Designing a minibinder against 3-deoxy-manno-octulosonate cytidylyltransferase

The target sequence, from 3-deoxy-manno-octulosonate cytidylyltransferase: MYNGKTIFGLVPARGGSKGLPGKNIRPLLGKPLIAWTIEQALSSKYLDRVIVSTDDEEIAEVSKKYGAKVPFVRPKELASDEAKGIDVVLHAIDWIERNNTPYDLILLLQPTSPNRISKDIDNSIELLFQKNARSIVSVCETEHHPYWSNILPHDSCMKDFIRMETMDKNRQEFPTFYRLNGAIYLAYSDYLKINKSFFGNDTFAYQMPIERSIDIDTEIDFRFAECLLRK

The starting minibinder, 83 residues long: LSFRSEEEREEYEDFRDHFSDMFFVLDNSQSKRRVKMVIAIGQKRHRQELANPIVSPEVKREFSKRLAALEAVYNRVMRERFG

The two are predicted to dock like this:
């Protein structure tokens, strides 16, 4: 609870990871990947409840072992590759409202961001009230400048590849760019039900350093995250 | 890398095995930034142990060899992959 508002944490973890099979329970420095996120959430000053949305029995058992609640089985249609992340969140909100007292805020915590710390959770919650925001999403600096990226046509012609506003500039002349890092998505539950998105005019960014912004999809990502977390 | 003895090669392979996460990134990452970050972390860890007054001379010699190996691996990776 913060400023009289109730907050529940949601950790989405399906069993069918294609990039790294079983990644959510794979040991990262001796602890299952998902457990890093569960422990961060349980160590928060402000999260009132931590739940895992999963279709997988082993993920559910590991999550309970580390102190998370698993009050439902994620429907199979929401565990497919085509399932939208917002629909997983809306399902959890609907289940909580039908089975419990509604929560004012939801915090989405992807287990693929193990390098986040519990202070990032608490600071993001504080920032939402400080900005009078409807939602907070986390970002980090990007190394791939968008002005030097474009769609490549079938004929590989470069005539329209570089944007006009960047033609006479070098890297030092561009402003700093940021990317979504996937670590924090925070919003009012009623805002999400209406807007169907974490993004809108009243969304503010929580900035995170690159070393806390790893998003695990590949073996390289997993090993890199281990390097950064190793004491 | 080349080694002066079978013992040096075995020590290096033990080092690789103990830090398999670091060496996987060093061997495979196409990100110059990630390679630099991983090397810097490995170097910092071993330098901190060299500065520790309770660490034995035998252990300090091992960590000095590891630092030399990290420098050699870094220079090779930067030359061959990012040169």
């Amino acid at each position: 609870m913060y400023n009289g508002k109730t907050i529940f944490g949601l950790v989405p973890a399906r069993g069918g990871s294609k990039g790294l099979p079983g990644k959510n329970i794979r040991p990262l420095l001796g602890k299952p990947l998902i457990a890093w996120t569960i422990e961060q959430a349980l160590s928060s000053k402000y999260l009132d409840r931590v739940i895992v949305s999963t279709d997988d029995e082993e993920i559910a058992e590991v999550s309970k072992k580390y102190g998370a609640k698993v009050p439902f089985v994620r429907p199979k249609e929401l565990a497919s590759d085509e399932a939208k992340g917002i629909d997983v969140v809306l399902h959890a909100i609907d289940w909580i409202e039908r089975n419990n007292t509604p929560y004012d805020l939801i915090l989405l915590l992807q287990p693929t961001s193990p390098n986040r710390i519990s202070k990032d959770i608490d600071n993001s919650i504080e920032l939402l009230f400080q900005k009078n925001a409807r939602s907070i999403v986390s970002v980090c600096e990007t190394e791939h400048h968008p002005y030097w990226s474009n769609i490549l046509p079938h004929d590989s012609c470069m005539k329209d590849f570089i944007r006009m506003e960047t033609m006479d500039k070098n890297r030092q002349e561009f402003p700093t760019f940021y990317r979504l890092n996937g670590a924090i998505y925070l919003a009012y539950s009623d805002y999400l039900k209406i807007n169907k998105s974490f993004f809108g005019n009243d969304t503010f960014a929580y900035q995170m350093p690159i070393e806390r912004s790893i998003d695990i999809d590949t073996e390289i990502d997993f090993r890199f995250a281990e390097c950064l977390l190793r004491k | 890398l080349s080694f002066r003895s079978e013992e040096e090669r075995e020590e290096y392979e033990d080092f690789r095995d103990h830090f398999s996460d670091m060496f996987f990134v060093l061997d495979n990452s196409q990100s110059k930034r990630r390679v630099k970050m991983v090397i810097a972390i490995g170097q910092k860890r071993h330098r901190q142990e060299l500065a520790n007054p309770i660490v034995s001379p035998e252990v300090k010699r091992e960590f000095s060899k590891r630092l030399a190996a990290l420098e050699a691996v870094y220079n090779r990776v930067m030359r061959e992959r990012f040169g």

The site centers on a target helix where hydrophobic I220, F224, C227 and L228 lie among charged E219, D221, R223 and E226. Target loops add R230 and K231 just beyond the helix, along with T142, E143, I210 and E211. The binder covers this surface with two helices, the first presenting D21, F24 and V25, the second R33, R34, M37, V38 and I41. All structures and outcomes here are computed predictions, with nothing measured experimentally. Each mutant is built on the best design so far, the incumbent, and compared with it.

F24V, in the binder's first helix, scores far below the starting design. Phenylalanine rests against target E219, I220 and R223, whereas the valine mutant cannot be placed reliably on the target. Valine is probably too short to cover that patch.

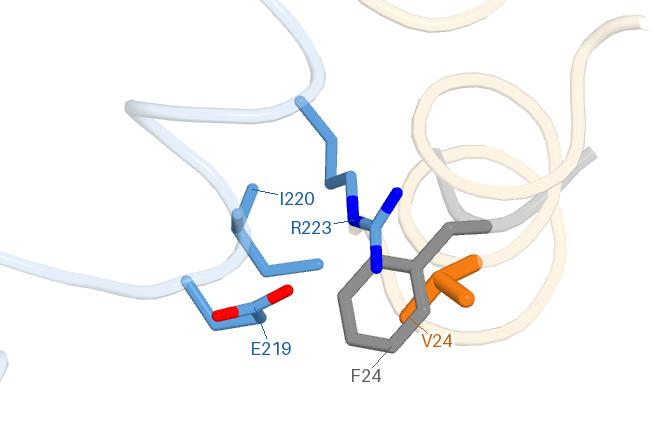
F24V overlaid on the earlier pose, with the old side chain gray, the new one orange, and target E219, I220 and R223 blue. Only one of the repeated predictions is pictured each time, with dashes for its possible hydrogen bonds; the text goes by what most predictions agree on, which may be fewer bonds.

R33H, in the second helix, comes out about level. Arginine forms a salt bridge with target E143 and touches I210. Histidine gives up both but hydrogen-bonds to E143, while binder R45 gains a hydrogen bond to the target's C227 backbone. These changes may cancel out, and the starting design stays.

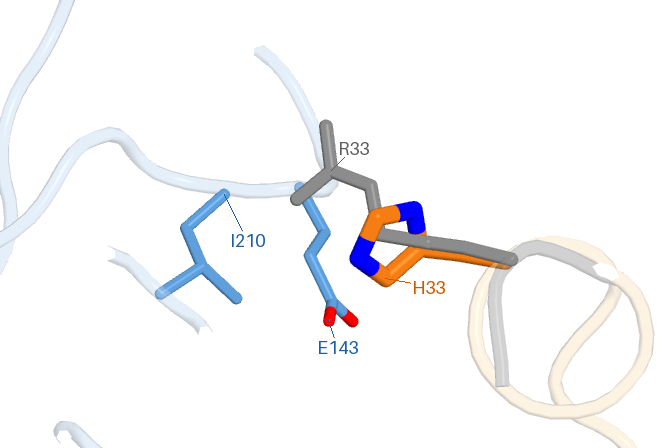
R33H beside target E143 and I210.

The second-helix pair R34I and M37L underperforms badly in silico. R34 pairs with target D221 and leans on F224, while M37 touches target E211, F224 and L228. The mutant has no dependable modelled position. Losing the salt bridge is a plausible cause, though branched leucine could also fit poorly where flexible methionine sits.

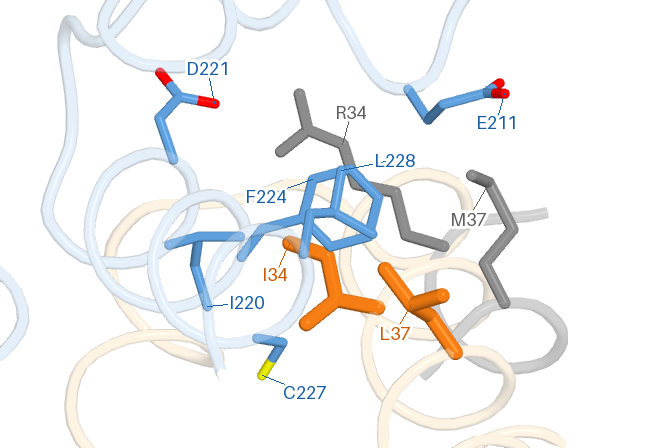
R34I and M37L overlaid on the earlier pose, near target E211, D221, F224 and L228.

S29K, in the loop between the helices, falls far behind in the prediction. Serine only grazes target I220, yet with lysine no convincing complex emerges. That faint contact explains little, although a long, charged side chain may be awkward in this turn.

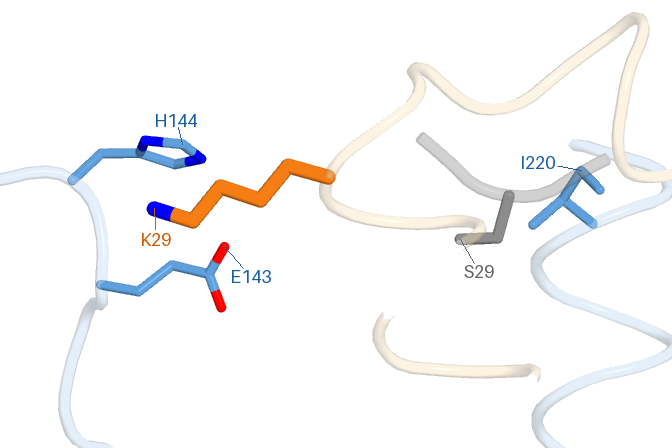
S29K overlaid on the earlier pose, near target E143, H144 and I220.

R4L, in the binder's opening loop, and I39L, in its second helix, together outperform the starting design in silico. Neither position holds a target contact before or after. Elsewhere, binder D14 gains a salt bridge with target R230, and binder H18 settles against R230 and hydrogen-bonds to the C227 backbone, while binder D21 and V38 lose touch with C227. One or both replacements may shift how the helices sit. Both are carried forward.

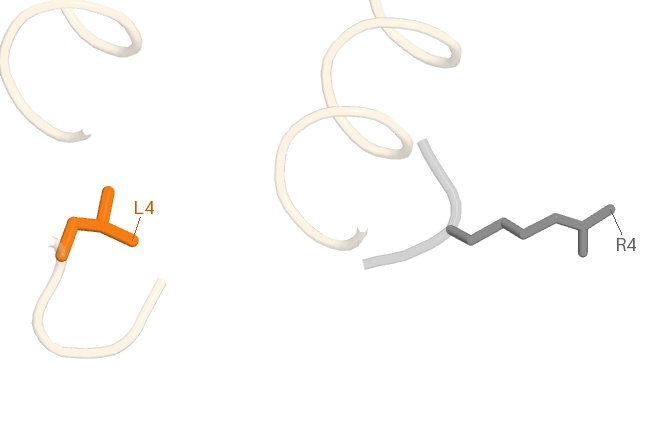
R4L, with the old binder overlaid on the new pose and no target residue close enough to draw.

R34W with R45S, both in the second helix, scores below this new incumbent. Tryptophan lies against target I220, D221 and F224 but cannot keep the salt bridge to D221. Serine removes a positive charge close to target K231 and makes no lasting contact. Binder D21 and N28 also stop resting on target R223 and I220, respectively. Any relief from repulsion seems outweighed, though the two effects cannot be separated.

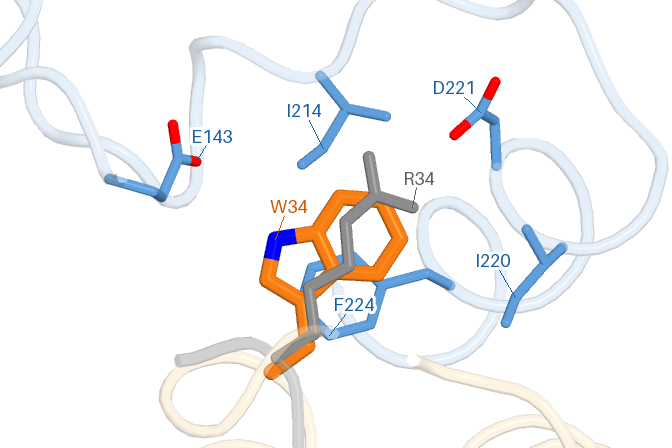
R34W among target I220, D221 and F224.

Q30R, in the connecting loop, comes out ahead in the prediction and joins the incumbent. Neither glutamine nor arginine consistently touches the target, so the contacts do not explain the gain.

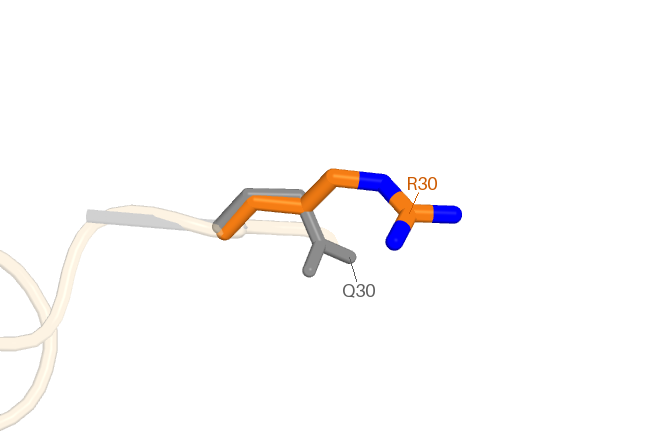
Q30R, with no target residue near enough to show.

D14S and D21L, together in the first helix, score far below the incumbent. The aspartates form salt bridges with target R230 and R223, respectively. Serine merely brushes R230, and leucine lies against target E226 and C227. Binder M37 gains contact with target L228, while binder F24 loses E219. Giving up both charge pairs probably costs more than is saved by ending the repulsion between binder D21 and target E226.

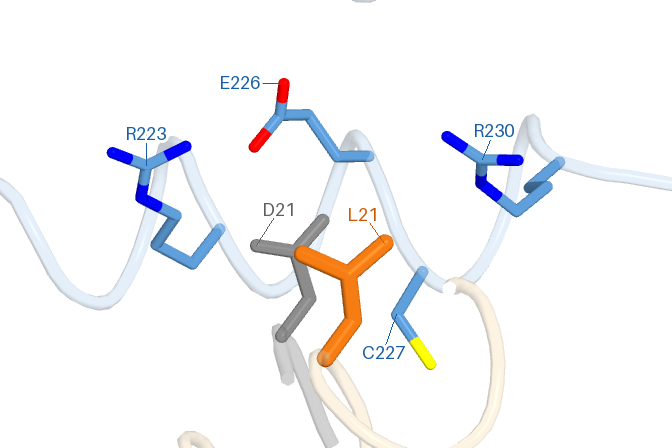
D21L with target R223, E226, C227 and R230.

E11D, earlier in the same helix, roughly ties with the incumbent and is not kept. Glutamate reaches target K231 for a salt bridge, which the shorter aspartate loses. That pairing at the edge of the site appears to contribute little.

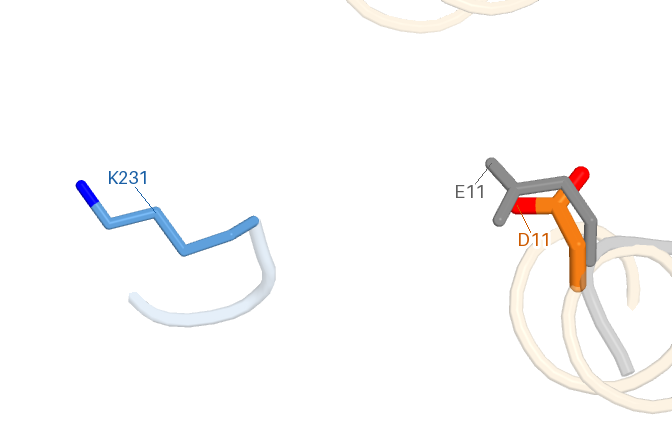
E11D and target K231.

D27R, late in the first helix, scores above the incumbent and is retained. Neither side chain engages the target steadily, but binder R33 gains a hydrogen bond to the backbone of target T142. The benefit may come from that bond, or from a charge better suited to the acidic target residues around this end of the site.

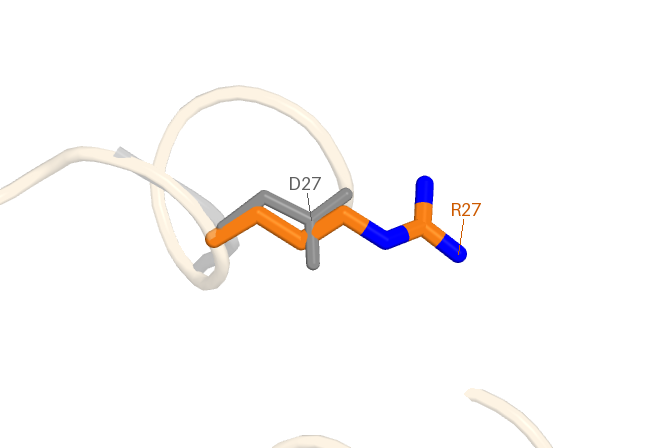
D27R, with no target residue within drawing range.

Combining S31N in the loop with R33K in the second helix underperforms in silico. Serine hydrogen-bonds to target E143, which asparagine hardly touches. Lysine still lies against target E143 and I210 but lacks arginine's bond to the T142 backbone, and binder M37 loses contact with I210. Both replacements are conservative, but hydrogen bonds depend on exact geometry, and either loss could be responsible.

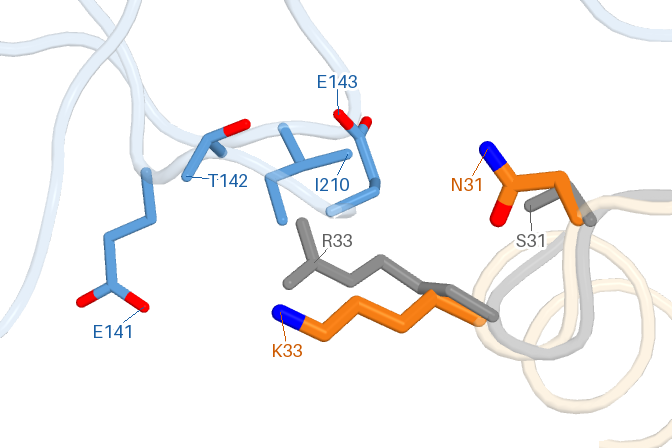
S31N and R33K beside target E141, T142, E143 and I210.

D14W, in the first helix, comes out far behind in the prediction. Tryptophan still touches target R230, but the salt bridge is gone. As a lone replacement, it suggests that the negative charge matters here, which also fits the earlier mutant containing D14S.

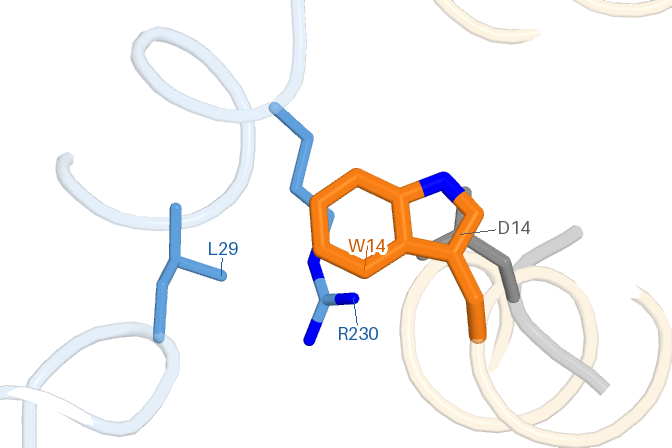
D14W near target L29 and R230.

Two turns along, D21Y also scores far below the incumbent. Aspartate pairs with target R223, whereas the tyrosine mutant yields no trustworthy arrangement on the target. As with D21L, a larger neutral residue displaces a small acidic one, so lost charge, added bulk or both may be at fault.

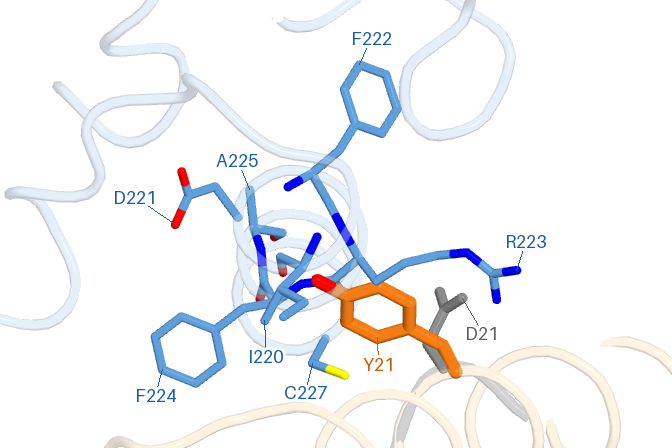
D21Y overlaid on the earlier pose, near target R223, F224 and C227.

I41L, in the second helix, trails the incumbent in the prediction. Both isomers touch target C227 and L228, so the contacts offer no clear reason. Isoleucine's branching may simply fit better.

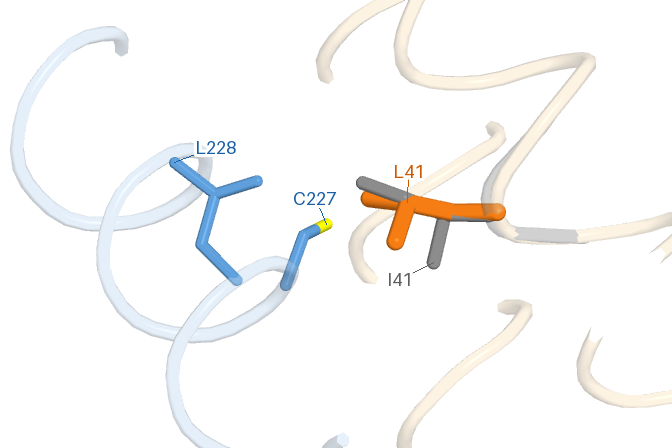
I41L against target C227 and L228.

Back in the first helix, F24Y underperforms in silico. Tyrosine keeps phenylalanine's contacts with target E219, I220 and R223, and its added hydroxyl may be costly to bury. The setback is smaller than with valine, though on a different incumbent, suggesting that this patch prefers a large, nonpolar ring.

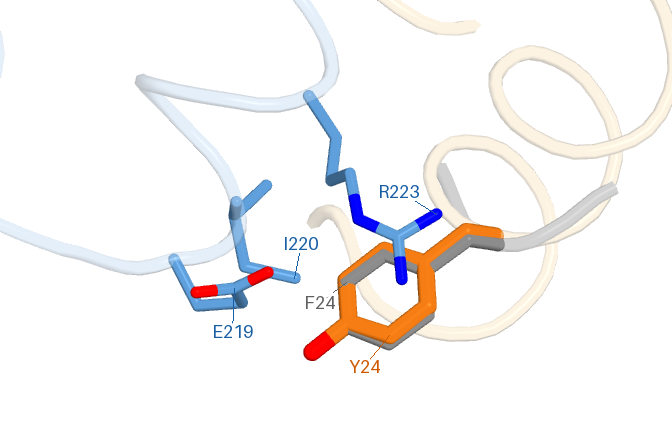
F24Y against target E219, I220 and R223.

H18F, also in the first helix, scores far below the incumbent. Both rings lie against target C227 and R230, but phenylalanine has no ring nitrogen to make histidine's hydrogen bond to the C227 backbone. Binder I41 loses its C227 contact too. The bond probably helps seat this end of the interface.

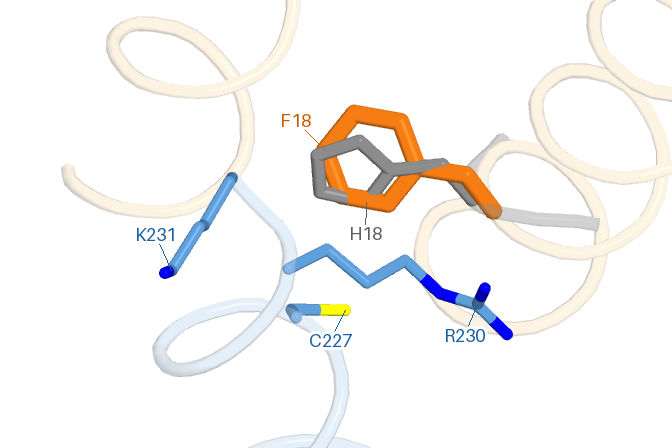
H18F with target C227, R230 and K231.

The best design overall carries R4L, D27R, Q30R and I39L, and comes out far ahead of the start in the prediction: LSFLSEEEREEYEDFRDHFSDMFFVLRNSRSKRRVKMVLAIGQKRHRQELANPIVSPEVKREFSKRLAALEAVYNRVMRERFG

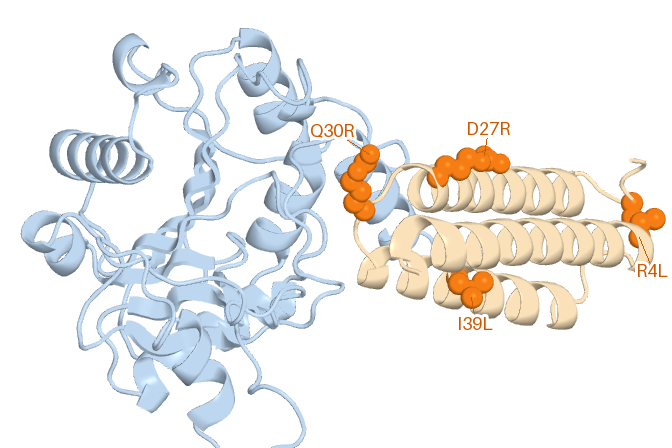
The final complex, with the target pale blue, the binder pale orange and side chains that differ from the start as orange spheres.

The predictions favor a binder that covers the target helix with closely fitted nonpolar side chains. Binder F24 lies over target I220, binder V25, M37 and V38 gather around target F224, and binder M22 and I41 meet target C227, with I41 also reaching L228. Shape seems to count, since phenylalanine is preferred to valine or tyrosine at 24, and isoleucine to leucine at 41.

Around that core, they favor specific polar partners: aspartates at binder 14 and 21 for target R230 and R223, and histidine at 18 for the target's C227 backbone. Binder R34 opposite target D221 and binder S31 opposite target E143 also look worth keeping, though that evidence comes from paired replacements. Arginine at 33 reaches the target's T142 and E143, with histidine a comparable choice in the starting design.

The predictions argue against trading these polar partners for hydrophobic bulk, and against lysine at binder 29. Every retained replacement lies at a position without steady target contact, so the favored approach is to preserve the contacting side chains and seek gains around them, including positive charge at binder 27 and 30.